Editing a nanobody against a bacterial HTH HARE-type domain-containing protein

The surface this nanobody covers is made of two helical stretches and the loop and short strand between them. It belongs to a bacterial HTH HARE-type domain-containing protein, and it mixes exposed leucines and valines with acidic side chains and an arginine. All structures and outcomes here reflect how a computer model sees the interface, and none comes from an experiment.

Target: MKKMKNGKIIRKKRSKPTSYEAAKSLVTITEEVTAQVLIDRLIDLGRREIPTKRSLSAMMKKDRDFETVPTTSSRGPTTFRRIA

Starting nanobody: DVQLVESGGGLVNPGGSLRLSCAASGRTSSISTMGWFRQAPGKEREFVVAIIADVPIKDAVSLEGRFTISRDNAKNTVYLQINSLRPEDTAVYYCASLFSSKSVITRKPDSVDYWGQGTLVTVSS

Structure prediction before any mutation:
Amino acid sequence: MKKMKNGKIIRKKRSKPTSYEAAKSLVTITEEVTAQVLIDRLIDLGRREIPTKRSLSAMMKKDRDFETVPTTSSRGPTTFRRIA
Amino acid sequence: DVQLVESGGGLVNPGGSLRLSCAASGRTSSISTMGWFRQAPGKEREFVVAIIADVPIKDAVSLEGRFTISRDNAKNTVYLQINSLRPEDTAVYYCASLFSSKSVITRKPDSVDYWGQGTLVTVSS
Repeated sequence: MKKMKNGKIIRKKRSKPTSYEAAKSLVTITEEVTAQVLIDRLIDLGRREIPTKRSLSAMMKKDRDFETVPTTSSRGPTTFRRIA
Repeated sequence: DVQLVESGGGLVNPGGSLRLSCAASGRTSSISTMGWFRQAPGKEREFVVAIIADVPIKDAVSLEGRFTISRDNAKNTVYLQINSLRPEDTAVYYCASLFSSKSVITRKPDSVDYWGQGTLVTVSS
């Protein structure tokens, strides 16, 4: 939620398309990845702003271009497949 | 199994340009990263540039702006444009690809899953 202050400029959210779109652009269609793989790729590209694993995973869960991949283990990171 | 075939190597004068091609065939849907390495005489094979999906990944050599990778999805082909060629660029250039499960970029030859046979670039001195 936005923060309210007495007449001072309220910091707005950064543009979501630059960070998330950058991460998503590193995934080919049909590829199965975890959020950590994308973080590692963003770091390798030298990006200054790296999303947290939790934030990235949450956005991927909301994105209709990804689906979660069922695993045989109840442990471990969520695996996503890019479908579009 | 994936097959990579390079072409476009040859002899060029300093300051010239070359465009190398790497055509991929076989099970290309398992490939997310393609790129180029080179090996000069007496040296280890070194990373030049790669592309993950549509995003280039570069090393210090390619950061001079002389090496540009691009991809033609219709032909399953990646290209290496080399401009302002120098005698130090003389090497065998190898196309490389990786399975999509890898989290670390292909800067090391040991991480590469498929290699082409290489194409020789000679820059006269």

Numbering runs sequentially along each chain and follows no antibody scheme. At the outset, the binder's CDR2 lies against target L26, R41 and L45, its CDR1 meets E31, and its CDR3 reaches E31, V37, D40 and R41. Every edit is to the binder, and each step is compared with the parent, meaning the best design so far.

Step 1. S101G removes a CDR3 serine that has no lasting contact with the target. Predicted affinity rises sharply, and this becomes the parent. The backbone of G101 now hydrogen-bonds to target E31, while binder S100 eases away from that glutamate. Glycine allows backbone angles that other residues resist, which probably lets the loop turn into position for the bond.

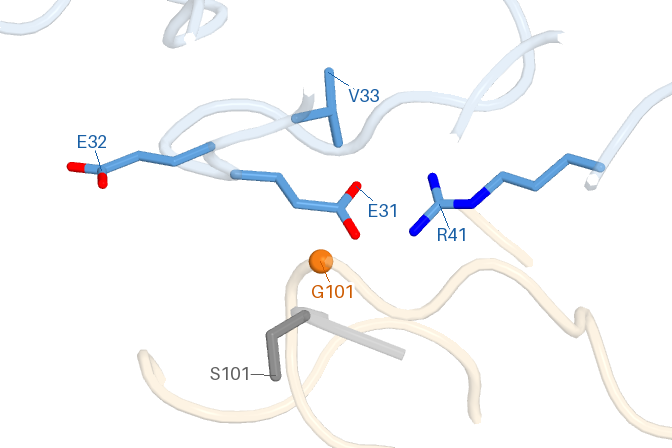
S101G near target E31, E32, V33 and R41, with the old side chain in gray, the new one in orange and target residues in blue. The close-ups each come from a single predicted structure, whose polar contacts are dashed; the text counts only contacts that most of the models share.

Step 2. K102R replaces a CDR3 lysine that has a backbone hydrogen bond with target R41. The edit is predicted to weaken binding and is dropped. Arginine keeps both that bond and the positive charge, so the contacts do not explain the loss.

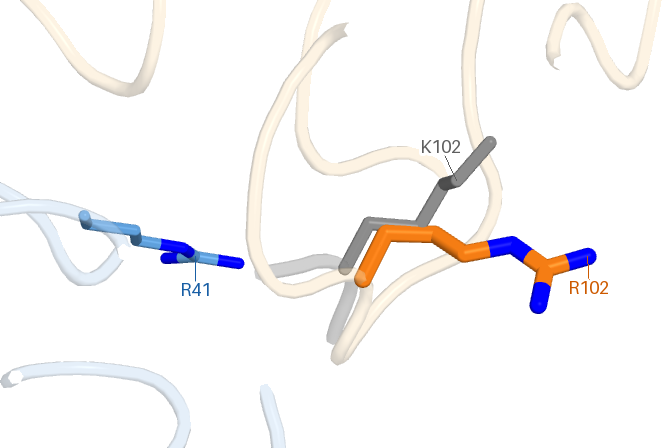
K102R beside target R41.

Step 3. S100Y puts an aromatic ring in CDR3, where serine only grazes target E31 and E32. The variant underperforms in silico. Tyrosine lies against target T28, T30 and E31 and hydrogen-bonds to T30, so the added contact does not pay off. Its bulk may strain the loop right beside G101.

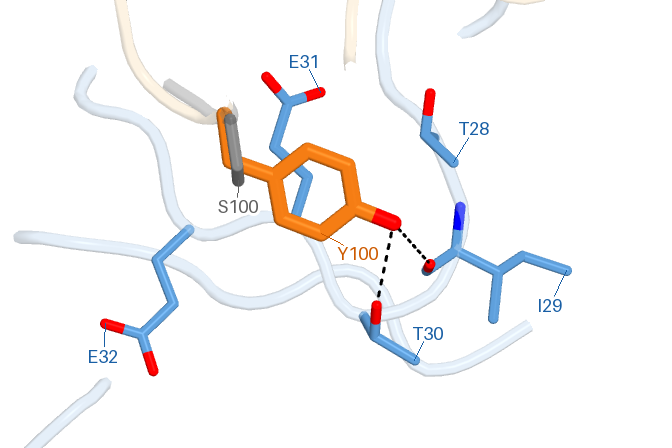
S100Y with target residues T28 through E32.

Step 4. G101R changes the glycine whose backbone bonds to target E31. The result is a large predicted loss. Arginine might seem a natural partner for glutamate, but it only brushes target V37. The E31 bond disappears, as does the one between binder K102 and target R41, although S100 settles back against E31. The loop's shape seems to matter more here than matching charges.

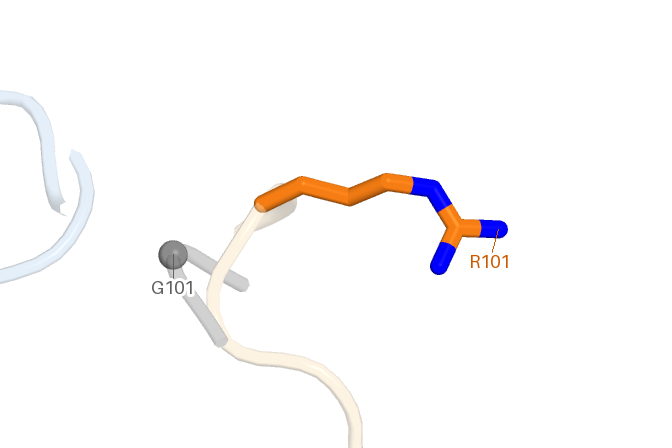
G101R, with the old binder overlaid on the new pose and no target residue near enough to draw.

Step 5. S100A takes the hydroxyl off the serine that skims target E31 and E32. The predicted effect is positive, and A100 is carried forward. Alanine makes only faint contact with E31, so no new interaction accounts for the gain. A small nonpolar residue may simply suit the loop, with no hydroxyl to strip of water.

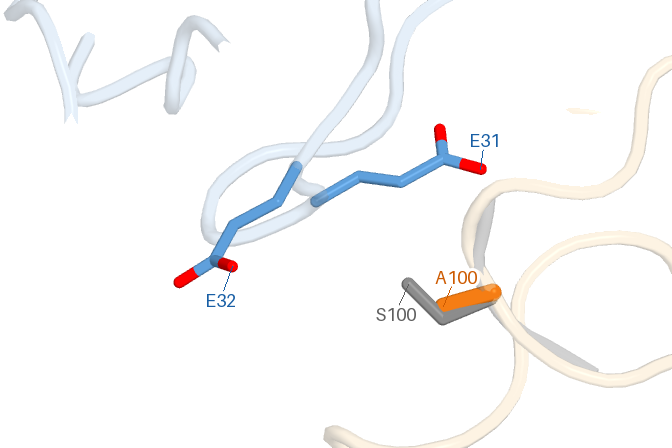
S100A next to target E31 and E32.

Step 6. T106V swaps a CDR3 threonine, in marginal contact with target D44, for a nonpolar residue of similar shape. Predicted affinity is essentially unchanged, so the parent stays. Valine rests against D44 and forms a backbone hydrogen bond with it. Binder A53 and I57 also gain contact, but I105 leaves target R41 and L45 for D40, and these changes may cancel out.

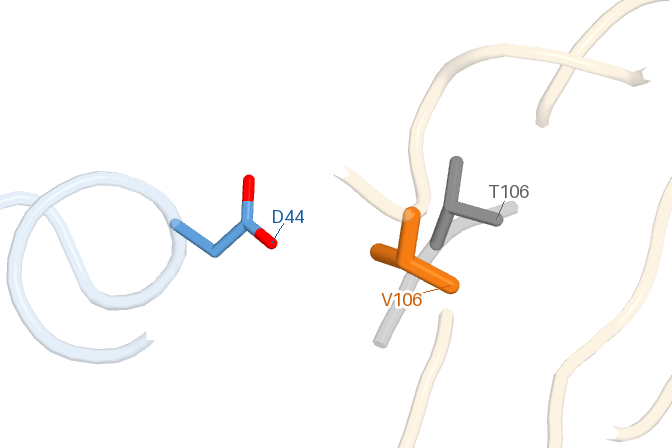
T106V at target D44.

Step 7. I105N replaces a CDR3 isoleucine that nestles against target R41, D44 and L45 and has a backbone bond to D44. Predicted affinity falls. Asparagine hardly reaches D44, and new contacts from binder S32, A53 and V55 do not make up for it. A short polar side chain probably cannot cover this face of the helix.

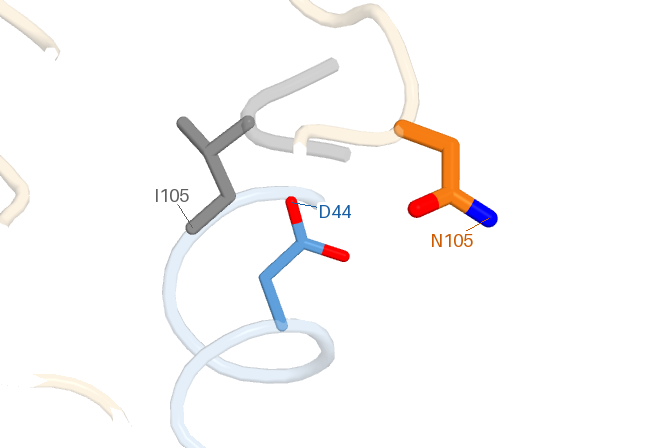
I105N near target D44, with the old binder superimposed on the new pose.

Step 8. S29A/S32L/G101D alters two CDR1 serines and the CDR3 glycine. In the parent, S29 grazes target T30, while S32 and the G101 backbone both hydrogen-bond to target E31. The trio is predicted to weaken binding greatly. No reliable pose emerges, so new contacts cannot be read. Disrupting the bonds to E31 and putting an acid beside it is a plausible cause, though no edit is isolated.

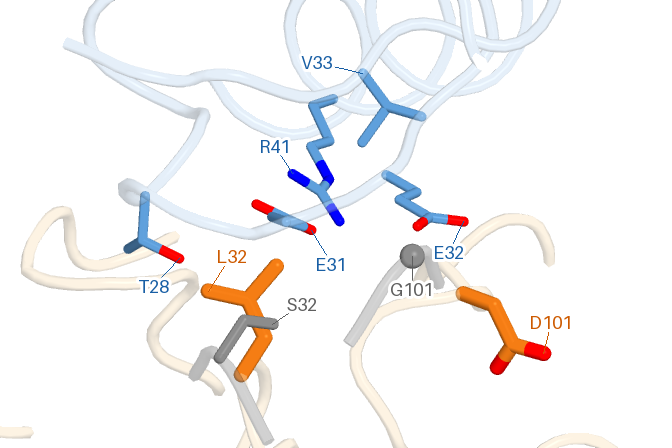
S32L and G101D among target T28, E31, E32, V33 and R41.

Step 9. I105Q puts a longer amide in place of the isoleucine lying across target R41, D44 and L45. Predicted affinity drops steeply. Glutamine keeps only a glancing contact with D44, and the backbone bond is gone, though binder S32 and V104 pick up target R41. As with asparagine, a neutral amide seems to give up the packing without finding a partner of its own.

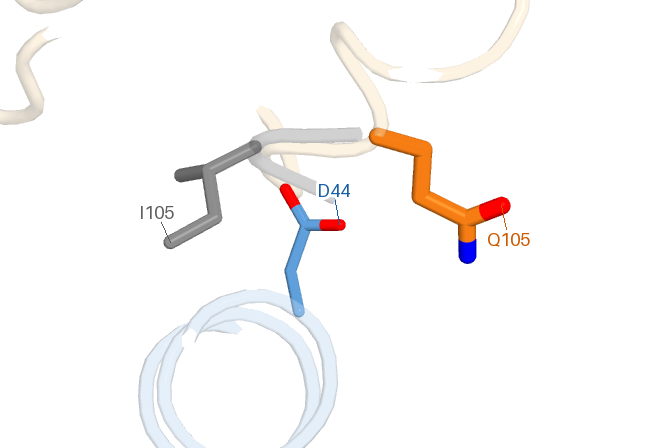
I105Q near target D44, with the old binder overlaid on the new pose.

Step 10. A53K/I57V/R107Y spans CDR2 and CDR3. Binder A53 sits lightly by target S25, V27 and T28, I57 leans on L45, and R107 forms a salt bridge with D44. The variant badly underperforms in silico, and the model cannot place it with confidence. Tyrosine cannot keep the salt bridge, valine has less reach and lysine may crowd the target's loop, but their shares of the loss are unknown.

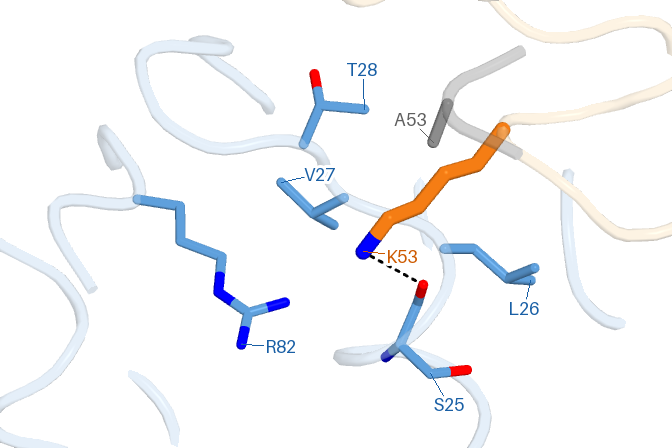
A53K with target S25, L26, V27, T28 and R82.

Step 11. A53L/A100V/S103H enlarges three small residues. A53 skims target S25, V27 and T28, A100 skims E31, and S103 sits against D40 and hydrogen-bonds to it. The predicted effect is strongly negative. The pose is again uncertain, so crowding or loss of the D40 bond can only be guessed at.

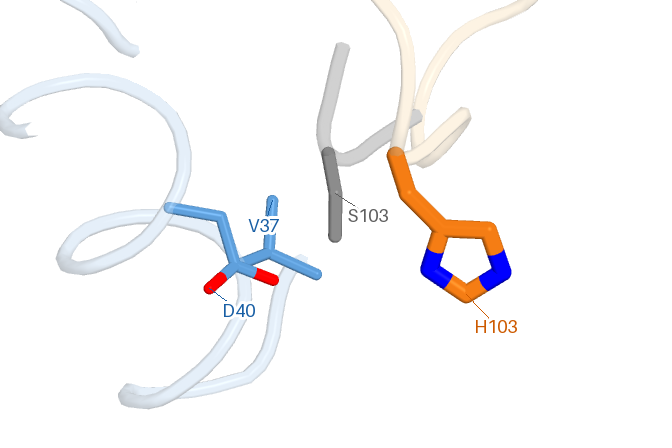
S103H near target V37 and D40, with the variant laid onto the earlier design's pose.

Step 12. S32V/S103A/I105V removes the hydroxyls that bond to target E31 and D40, and shortens the isoleucine spanning R41, D44 and L45. A large predicted loss follows. V32 lies against target T28 and E31 and A103 stays against D40, but neither side chain can hydrogen-bond, and V105 has no stable contact. Nonpolar contact is probably a poor trade for bonds to these acids, though the loss at 105 could matter as much.

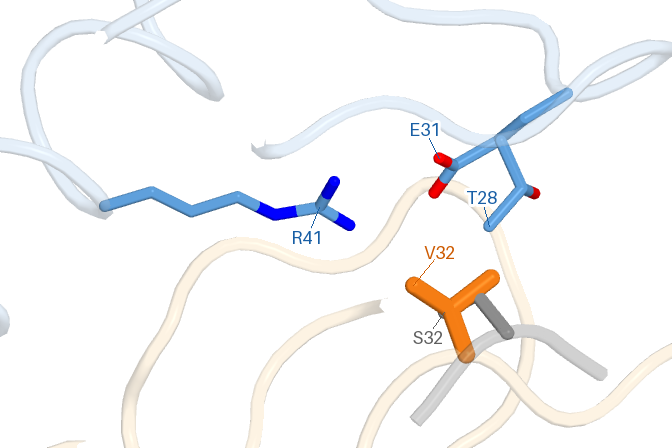
S32V with target T28, E31 and R41.

Step 13. S29V/G101D/T106L changes the residues that graze target T30 and D44, plus the glycine bonded to E31. Predicted affinity falls a long way. The pose shifts, leaving V29 without steady contact and D101 just brushing target E32 and V37. L106 gains a backbone bond to D44, but the E31 bond goes, as does the one from binder K102 to target R41. Given step 4, losing the glycine is the leading suspect.

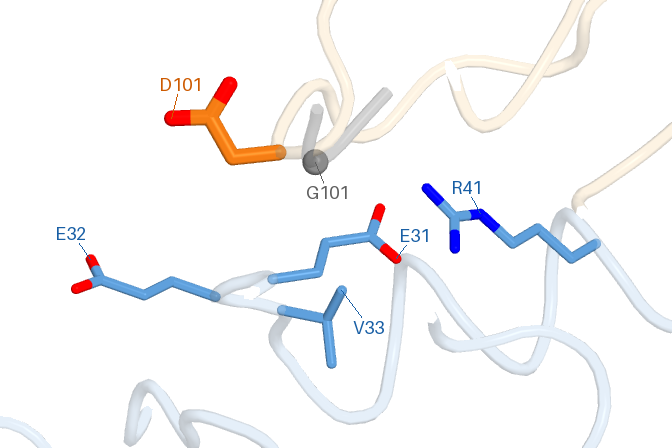
G101D with target E31, E32, V33 and R41.

Step 14. A53I enlarges the CDR2 alanine that lightly meets target S25, V27 and T28. This is predicted to weaken binding substantially. Isoleucine does fit against target L26, V27 and T28, but binder V55 moves from S25 to L45, and I105 loses R41 and L45. A branched hydrocarbon here may nudge the rest of the interface out of register.

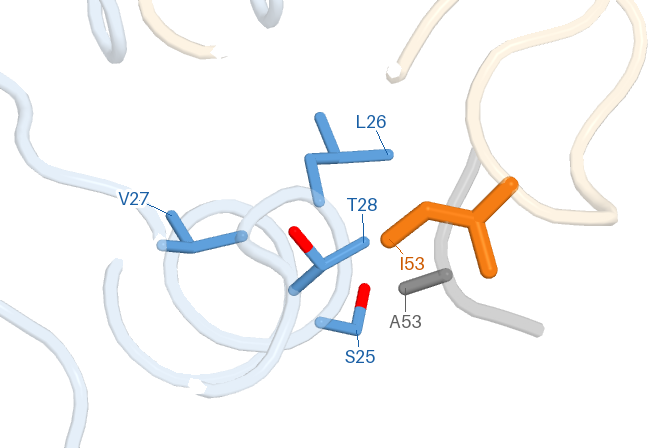
A53I with target S25, L26, V27, T28 and R82 omitted.

Step 15. G101S restores the original serine in place of the glycine bonded to target E31, this time alongside A100. The predicted loss is large, and no dependable pose is found. This mirrors step 1 and suggests that even a small side chain disturbs the turn.

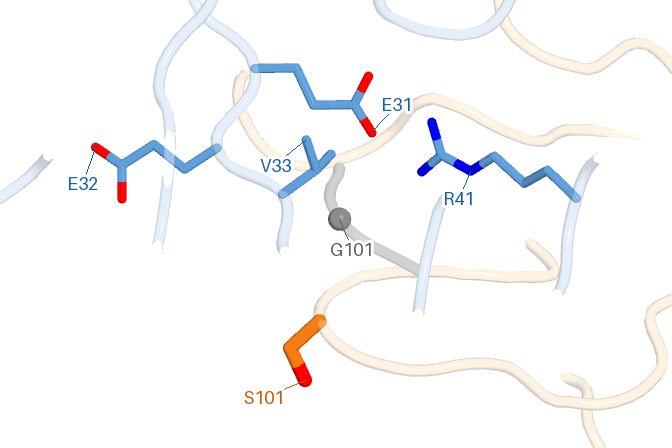
G101S with target E31, E32, V33 and R41.

Step 16. A53N/K102R/I105R changes the alanine near target S25, V27 and T28, the lysine with a backbone bond to R41, and the isoleucine across R41, D44 and L45. The combination outperforms the parent in silico and replaces it. N53 lies along target L26, V27 and T28, hydrogen-bonding to T28 and the S25 backbone. R105 stretches over target D40 and I43 and forms a salt bridge with D44, which binder R107 gives up. R102 has only light contacts, binder S32 switches its bond from target E31 to R41, and the V104 backbone bonds to D40. Asparagine offers polar bonds that isoleucine could not, and arginine supplies both a long stem and a charge for the acidic helix. Either could drive the gain, while K102R, a predicted loss by itself, may be a passenger.

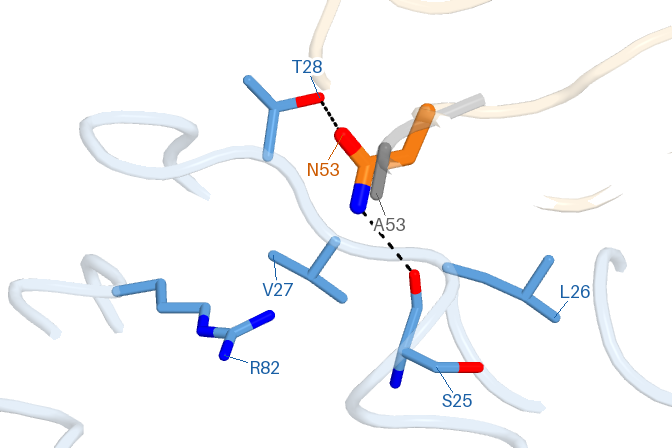
A53N with target S25, L26, V27, T28 and R82.

Step 17. L98I/F99L/T106V edits two CDR3 residues with no steady target contact, and a threonine that now hydrogen-bonds to target D44 through both backbone and side chain. This brings a predicted gain, and all three edits are kept. I98 and L99 remain off the target. V106 retains the backbone bond and rests against D44, and binder R107 regains its salt bridge there. T106V alone was neutral in step 6, so the benefit may depend on the new neighbors or on residues 98 and 99 reshaping the loop.

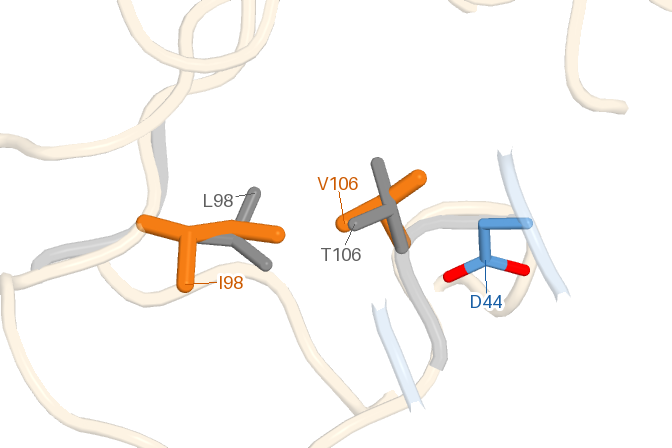
T106V and L98I, with target D44.

Step 18. G101F puts a phenyl ring on the position whose backbone bonds to target E31. The variant underperforms in silico by a wide margin. Phenylalanine lies against target E31 and E32, but the backbone bond is lost. Binder S32 and V104 also lose their bonds to target R41 and D40, which suggests that a side chain here unsettles the wider interface.

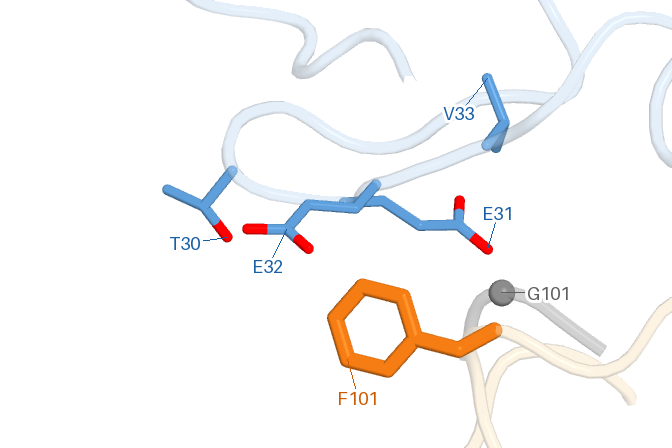
G101F with target T30, E31, E32 and V33.

The best design overall is the one from step 17. It carries A53N/L98I/F99L/S100A/S101G/K102R/I105R/T106V, and its predicted affinity is far above that of the start, with a confidently modelled interface.

Final nanobody: DVQLVESGGGLVNPGGSLRLSCAASGRTSSISTMGWFRQAPGKEREFVVAIINDVPIKDAVSLEGRFTISRDNAKNTVYLQINSLRPEDTAVYYCASILAGRSVRVRKPDSVDYWGQGTLVTVSS

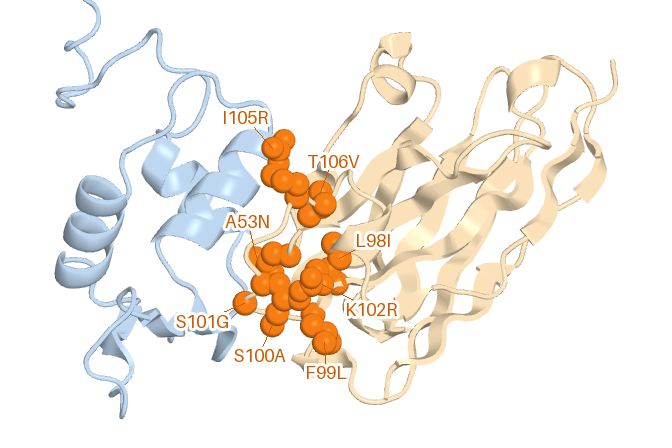
The final complex, with the target in pale blue, the binder in pale orange and side chains that differ from the start as orange spheres.

What the predictions favor most clearly is glycine at binder position 101, whose backbone can bond to target E31, with a small alanine beside it at 100. Serine, arginine and phenylalanine at 101 are each far worse, as are both combinations containing aspartate. Tyrosine at 100 is also disfavored.

Along the target helix bearing D40 and D44, the predictions favor hydrogen bonds and positive charge. Binder S103 and the V104 backbone hold D40, while R105, R107 and the V106 backbone converge on D44. Position 105 appears to need a side chain that lies along the helix, such as isoleucine or arginine, and neutral amides are best avoided there.

In CDR2, the nonpolar I52, V55 and I57 cover target L26 and L45, and S32 in CDR1 bonds to target R41. Position 53 seems to suit a compact hydrogen-bonding residue facing target S25 and T28, although asparagine appears only in combination. Avoid adding bulk merely to touch more surface: at binder positions 53, 100 and 101, large hydrophobic or aromatic side chains make new contacts and still lower predicted affinity.